# Reshaping a minibinder for an archaeal methyltransferase

The starting design was a 79-residue minibinder set against an FkbM family methyltransferase from Sulfolobus islandicus.

Target sequence: MIFTYGKTRIEVPPGYEFVYYATFIAGEWDFLKVRKSDMVLDAGAFIGDFTVKVAKKAKEVVAVEPLPWAFQLLKKNVEMNELKNVVLVNKALYDVDGVKVKISDEGTASKIGIEVETTTVESLGKFSVVKMDIEGAEGKLFERREWLSYVKQKSYTVKRT

Starting binder: MKIVKRAEEEVKGSIVRIVLGKTARSTFVIAELNGNVFVFEAINGKLKNIGDVEITEEDKEILREALKKFVKENLGIEI

A model of the two together, with the target as the first chain:
């Protein structure tokens, strides 16, 4: 289904309509104030709801999504909105670059699933705004402090073992 | 953002397809009935209609019956 919010269009898969309403109507990420000077990391971009909402306000958005079917929708949503300042990364954000990890069809770590390559925040760039929703990998990334020195605003879900 | 559970209920010959979805901050119930998608936010022990589709009186009875057991068992919400 394709939703329209002002001039922004987003396609969501069946059963994921709540993603549109959470981001655009309820404003789940609106506490992140994106400005034209901001380099934005959208880690766990999913179908690109946050990315397409903020990209015209940002200097650049790097959108990271490991799950191939969600990445295809992310790409489609970026293209449909004619966004030129979005870098798309079909990898898993992790604390080690260039290794393989297995993820489920829902994007969580799994013994059964698809292999995806990892990347690090440092390999992607320096970011002033970071949205991170990557299901349990966040803790290891925050152990590496250098990339945090550029961050002015962040949001993440932390899960402890 | 994830789908937590899916269900299907038949009420008066109509099939209602139900999804429980969660984001970082919110919980949603999605109900599909006759090609219409109804979106509810679970907040303060209630379901709030936040979707764009108006609920007809006929659909309201069907949706309440289809959702009653599901939202009680999964969210502790009485409707």
């Amino acid at each position: 289904m394709i939703f329209t919010y002002g001039k922004t269009r987003i396609e969501v898969p069946p059963g994921y309509e709540f993603v549109y309403y959470a981001t655009f109507i309820a404003g789940e990420w609106d506490f992140l104030k994106v400005r034209k000077s901001d380099m934005v990391l959208d880690a766990g971009a999913f179908i690109g709801d946050f990315t397409v909402k903020v990209a015209k306000k940002a200097k650049e958005v790097v959108a990271v999504e490991p799950l191939p079917w969600a990445f295809q929708l992310l790409k489609k949503n970026v293209e449909m909105n004619e966004l030129k300042n979005v870098v798309l990364v079909n990898k898993a954000l992790y604390d080690v670059d260039g290794v393989k990890v297995k993820i489920s069809d829902e994007g969580t770590a799994s013994k059964i699933g698809i292999e995806v390559e990892t990347t690090t925040v440092e390999s992607l760039g320096k970011f002033s705004v970071v949205k991170m929703d990557i299901e349990g990998a966040e803790g290891k990334l925050f152990e590496r402090r250098e990339w945090l020195s550029y961050v002015k605003q962040k949001s993440y879900t932390v899960k402890r073992t | 953002m994830k789908i937590v559970k899916r269900a299907e209920e038949e009420v008066k010959g109509s099939i209602v397809r139900i999804v429980l979805g969660k984001t970082a901050r919110s919980t949603f119930v999605i109900a599909e009935l006759n090609g219409n998608v109804f979106v509810f936010e679970a907040i303060n022990g209630k379901l709030k209609n936040i979707g764009d589709v108006e609920i007809t009186e006929e659909d309201k009875e069907i949706l309440r019956e289809a959702l009653k057991k599901f939202v009680k068992e999964n969210l502790g919400i009485e409707i």

Every structure and binding change here was computed rather than measured.

The binder laid its strands across a helical stretch of the target. Binder F28 and I30 rested on target F18, with F28 also reaching target A22, while binder V39, I50 and D52 gathered around target Y21. Binder I3, V19 and V37 covered the target from G15 to E17.

A binder loop, T23 to R25, hydrogen-bonded to target E28 and touched target W29 and F31. At the binder's N-terminus, M1 lay against target V19 and made a backbone hydrogen bond to target D133.

## Step 1: R25F+I50Y

For predicted binding, R25F+I50Y was beneficial, and the pair became the running best. Binder R25 had touched target E28 and F31 and hydrogen-bonded to the E28 backbone. Phenylalanine gave up that bond but added target W29. Binder Y50 kept isoleucine's contact with target Y21 and extended to I25.

Elsewhere, binder M1 gained target F46, while binder M1, A24 and D52 each lost a hydrogen bond. Broader nonpolar packing plausibly outweighed those losses, though the credit cannot be divided between the mutations.

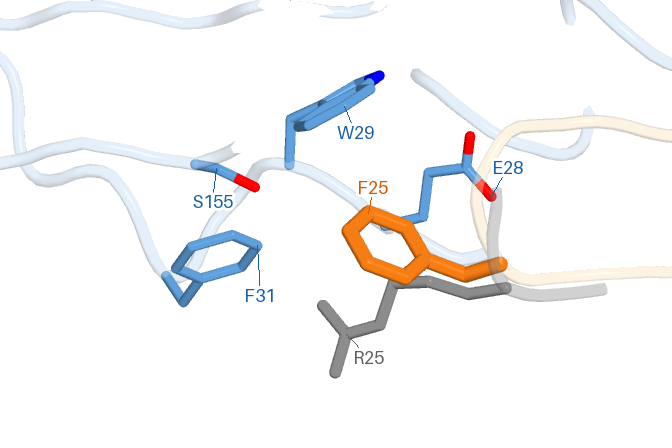
R25F beside target E28, W29, F31 and S155, with the old side chain gray, the new one orange and target residues blue. The close-ups each come from a single predicted structure, whose polar contacts are dashed; a bond that most other predictions lack is treated as absent in the text.

## Step 2: S26G+Y50F

Checked in silico, S26G+Y50F looked like a major downgrade. Binder S26 had only grazed target E28, and Y50 had rested on target Y21 and I25, but the variant could not be placed reliably. Glycine may have loosened the loop, or the tyrosine hydroxyl may have mattered.

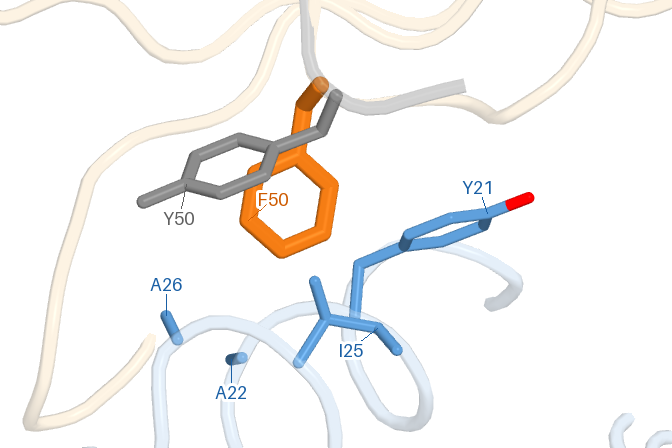
Y50F laid onto the earlier design's pose, with target Y21, A22, I25 and A26.

## Step 3: K22E

With K22E in place, modelled binding stayed about level, and the running best stood. Either side chain merely brushed target F18. Binder E41 now sat near the like charge of target E28, but the charge reversal itself had found no steady partner.

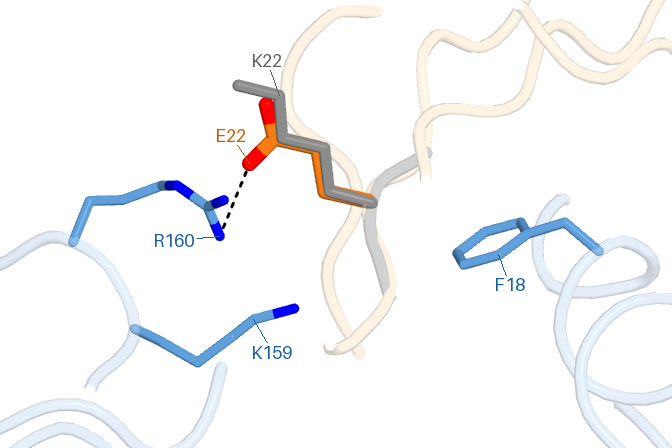
K22E with target F18, K159 and R160.

## Step 4: F28S

Predicted affinity for the F28S variant went down sharply. The binder's phenylalanine had covered target F18 and A22, and with serine no dependable pose emerged. A small polar side chain probably left this hydrophobic patch unfilled.

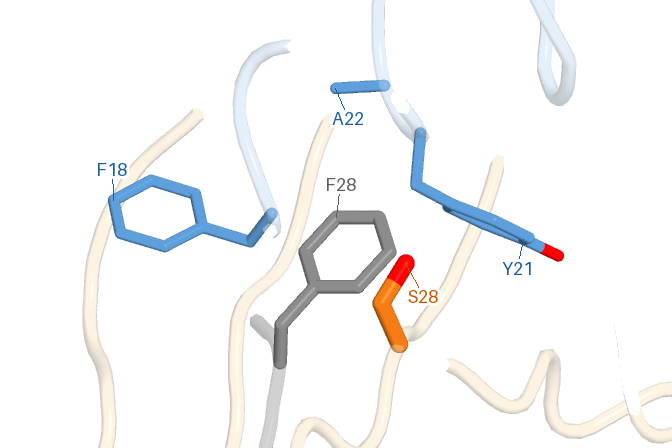
F28S with target F18, Y21 and A22.

## Step 5: F28H

F28H was predicted to make the binder bind far worse, again leaving its placement uncertain. Histidine retains a flat ring but is smaller and more polar than phenylalanine, suggesting that target F18 and A22 need a nonpolar partner as well as a suitable shape.

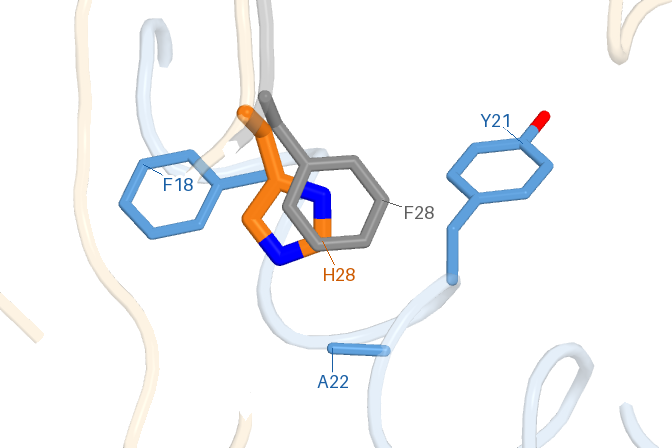
F28H overlaid on the earlier design's pose, with target F18, Y21 and A22.

## Step 6: I3L+V37D

The next change was I3L+V37D, and the computed outcome was a decline. Binder L3 touched target G15 and Y16 just as isoleucine had, whereas D37 lost valine's contact with target E17. Placing one acid near another is the likelier culprit. New contacts elsewhere, including a hydrogen bond from binder R6 to the backbone of target P14, did not compensate.

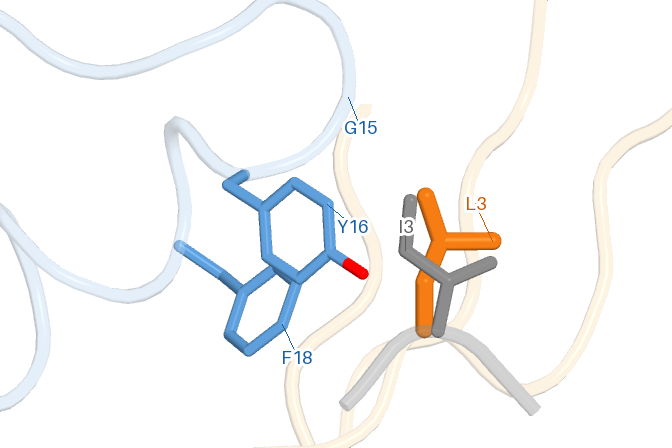
I3L with target G15, Y16 and F18.

## Step 7: G21D+V39H

For modelled binding, G21D+V39H was very harmful. Binder G21 had skimmed target F18, and V39 had leaned on target Y21. The variant had no trustworthy pose. Both mutations put larger, more polar groups beside aromatic rings, so either could have spoiled the fit.

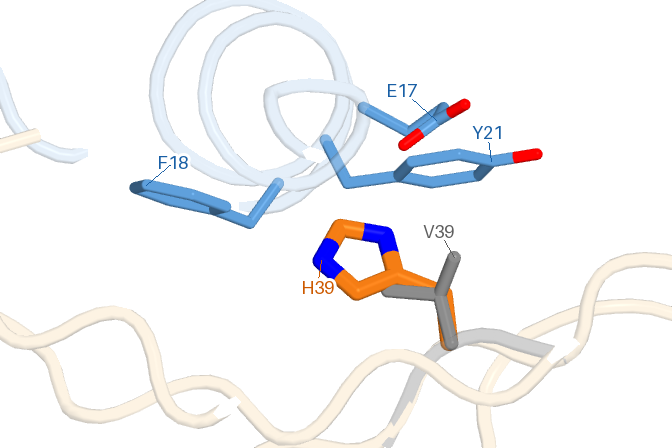
V39H laid onto the earlier design's pose, with target E17, F18 and Y21.

## Step 8: Y50H

In silico, Y50H looked like a downgrade. Binder Y50 had spanned target Y21 and I25, while histidine held only Y21. The smaller, more polar ring seems a poorer match for this hydrophobic face of the helix.

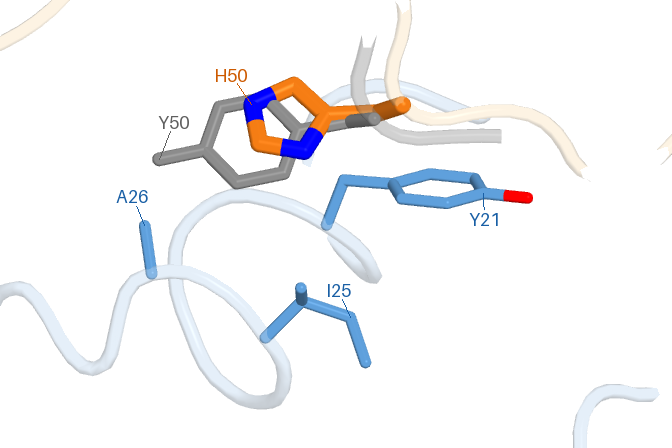
Y50H with target Y21, I25 and A26.

## Step 9: M1P+K22E

With M1P+K22E in place, predicted binding rose, giving a new running best. Binder P1 kept methionine's contacts with target V19 and F46 and added F18. Binder E22 formed a salt bridge with target R160, where lysine had only grazed target F18.

Since K22E alone had made little difference, the compact proline probably contributed, either through its own packing or by helping the salt bridge form.

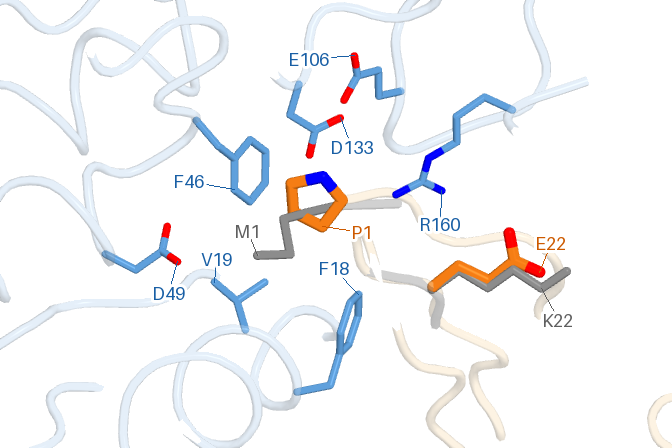
M1P+K22E with target F18, V19, F46, D49, E106, D133 and R160.

## Step 10: R6K+V39I

Predicted affinity for R6K+V39I dropped steeply, and the complex could not be modelled with confidence. Binder R6 had made no lasting target contact, which points suspicion at V39, a neighbor of target Y21. Even one extra carbon may be too much there, although V39I was not tried alone.

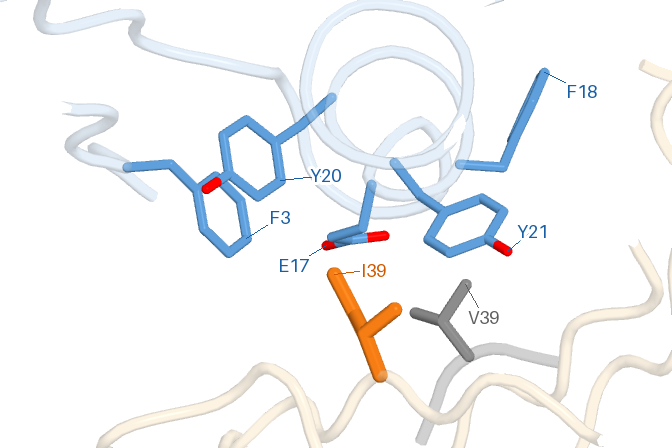
V39I with target F3, E17, F18, Y20 and Y21.

## Step 11: I30Y

With I30Y, the binder was expected to bind much as before, and the mutation was not kept. Isoleucine had touched target F18, whereas tyrosine lay against target E17. Binder V37 lost its own contact with that glutamate, and binder E22 lost its salt bridge, at no clear net cost.

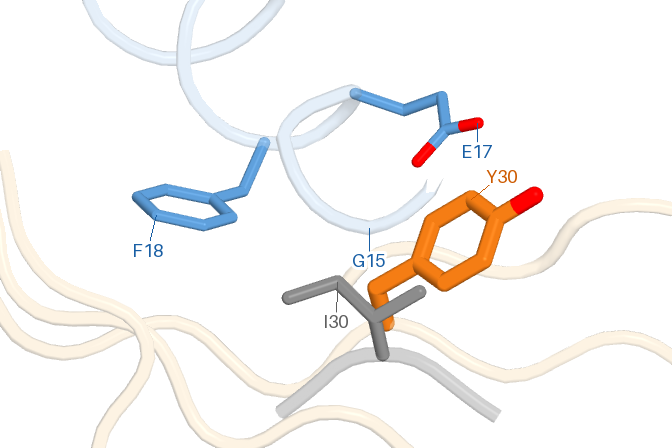
I30Y with target G15, E17 and F18.

## Step 12: T23R+F28V

The binder next received T23R+F28V, and the result was a large decline in computed binding, with no reliable pose. Binder T23 and F28 had both rested on target F18 and A22, and T23 had hydrogen-bonded to target E28 and, through its backbone, R160. Arginine may have crowded the site, valine may have underfilled it, or both.

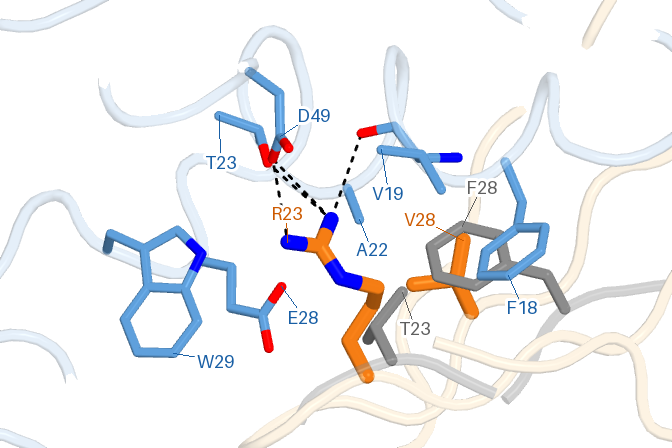
T23R+F28V with target F18, V19, A22, T23, E28, W29 and D49.

## Step 13: F25L

For predicted binding, F25L was harmful. Binder F25 had reached target E28, W29 and F31, but leucine retained only E28. Hydrophobicity alone appears insufficient here, perhaps because it takes a broad ring to meet the target's aromatic pair.

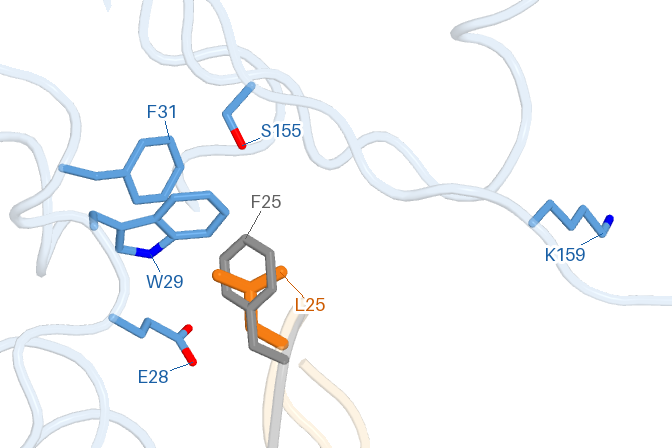
F25L with target E28, W29, F31, S155 and K159.

## Step 14: R6L+F25M

Evaluated computationally, R6L+F25M looked like a severe downgrade, and no convincing pose was found. Flexible methionine replaced the ring that had met target E28, W29 and F31, a plausible cause. Still, binder R6 may matter despite lacking a steady target contact, since this variant and the one carrying R6K both fared badly.

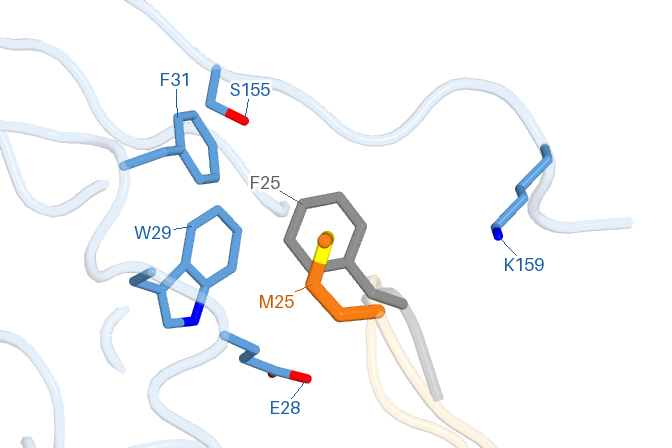
F25M overlaid on the earlier design's pose, with target E28, W29, F31, S155 and K159.

## Step 15: I30T

With I30T in place, modelled binding rose, and the variant became the running best. Isoleucine had pressed on target F18, while threonine only brushed E17 and F18. Binder V19 regained target G15, and the salt bridge from binder E22 to target R160 disappeared.

These contacts do not readily explain the gain. A smaller, more polar side chain may simply sit more comfortably beside the target's glutamate.

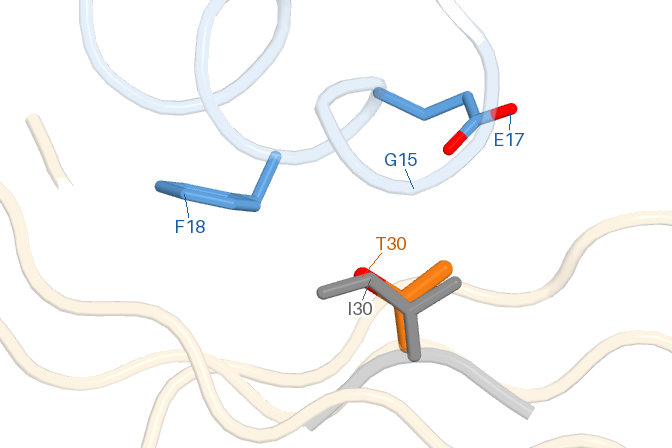
I30T with target G15, E17 and F18.

## Step 16: Y50I+D52Y

Predicted affinity for Y50I+D52Y stayed about the same, so the pair was set aside. Binder Y50 by now touched target Y21, I25 and A26, and isoleucine did likewise. Binder Y52 traded aspartate's hydrogen bond to target Y21 for packing against I25. With this neighbor, at least, position 50 did not seem to need a ring.

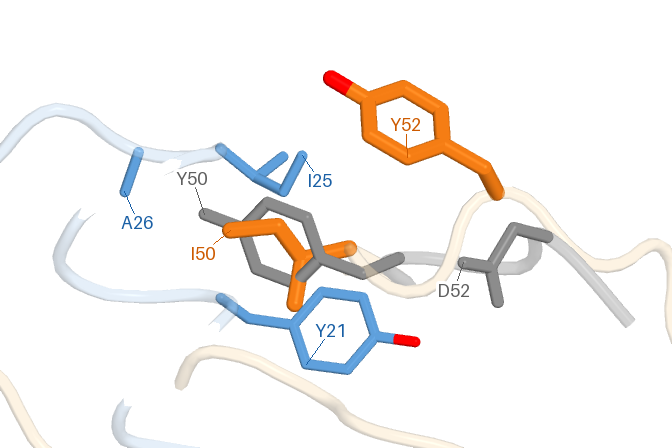
Y50I+D52Y with target Y21, I25 and A26.

## Step 17: E41M

E41M made no real difference to the binder's expected affinity and was not carried forward. Glutamate had lacked a steady target contact, and methionine only grazed target A26. Binder T30 gained target F18 while binder V19 lost target G15. Position 41 is probably too peripheral to contribute much.

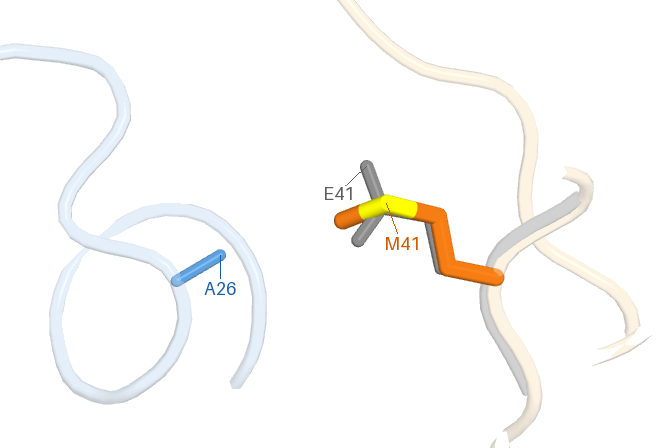
E41M with target A26.

## Step 18: G21N+A24Y

The change G21N+A24Y brought a large decline in predicted binding. Binder N21 pressed on target F18, which glycine had only skimmed. Binder Y24 kept alanine's contact with target W29, added Y156 and T157, and hydrogen-bonded to the Y156 backbone.

Meanwhile, binder I3 and V19 both lost target G15. The added bulk may have levered that edge away, a reminder that new contacts need not mean a better fit.

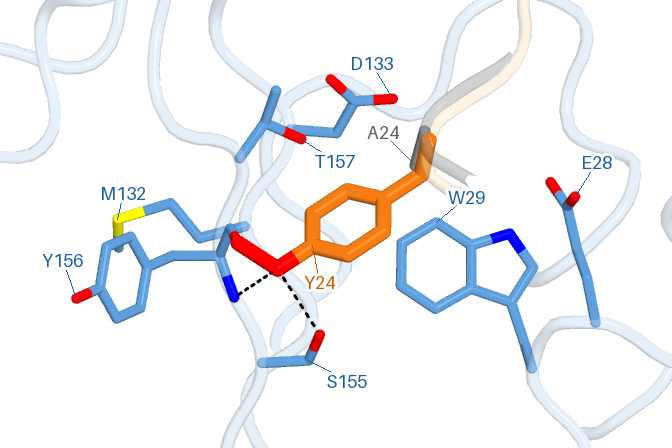
A24Y with target E28, W29, M132, D133, S155, Y156 and T157.

## Step 19: P1Y+F28T

For computed binding, P1Y+F28T was harmful. Binder Y1 kept proline's partners, added target D49, and hydrogen-bonded to target T23, W29 and D49. Binder S26 also gained a hydrogen bond to target E28. However, binder T28 held target F18 without A22, and binder Y50 lost target I25. Losing the phenylalanine probably cost more than the new bonds returned.

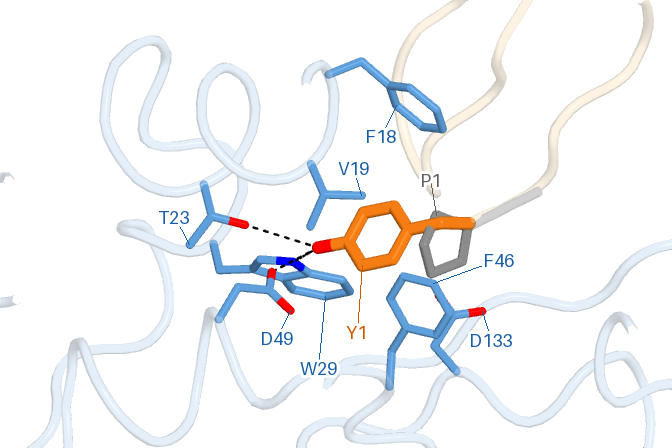
P1Y with target F18, V19, T23, W29, F46, D49 and D133.

## The design with M1P+K22E+R25F+I30T+I50Y

The overall best was the design from step 15, which combined I30T with the mutations kept in steps 1 and 9. It was predicted to bind far better than the start, and its interface was modelled with confidence.

Final binder: PKIVKRAEEEVKGSIVRIVLGETAFSTFVTAELNGNVFVFEAINGKLKNYGDVEITEEDKEILREALKKFVKENLGIEI

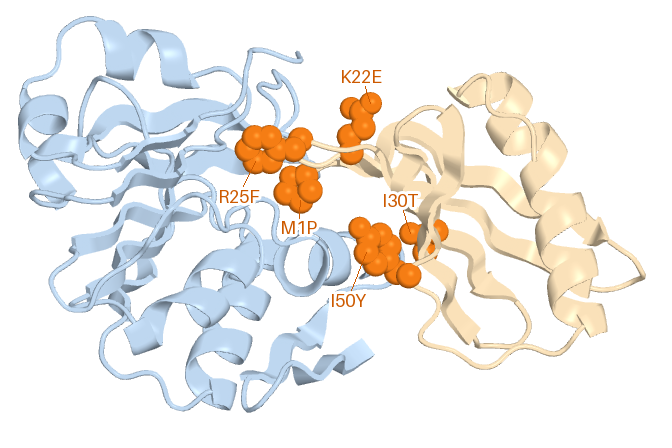
The whole final complex, with the target pale blue, the binder pale orange and side chains that differ from the start as orange spheres.

## What this target wants from a binder

The predictions favor nonpolar cover for the target helix bearing F18, Y21, A22 and I25. That means phenylalanine at binder position 28, where every variant with a replacement did worse, and probably a compact valine at 39. Position 50 favors a side chain that spans target Y21 and I25, as tyrosine did, or isoleucine alongside binder Y52. In the binder loop, they favor phenylalanine at 25 against target W29 and F31, with T23 retained for its hydrogen bond to target E28.

Around that core, the best model had binder P1 against target F18, V19 and F46, nonpolar I3, V19 and V37 along target G15 to E17, and a small threonine at binder position 30. It did not need the salt bridge from binder E22.

The predictions argue against small or polar residues at binder position 28, leucine at 25 and histidine at 50. Less certainly, because those mutations came in pairs, they also disfavor an acid at 37, glycine at 26, replacing R6, and extra bulk at 21, 23, 24 or 39.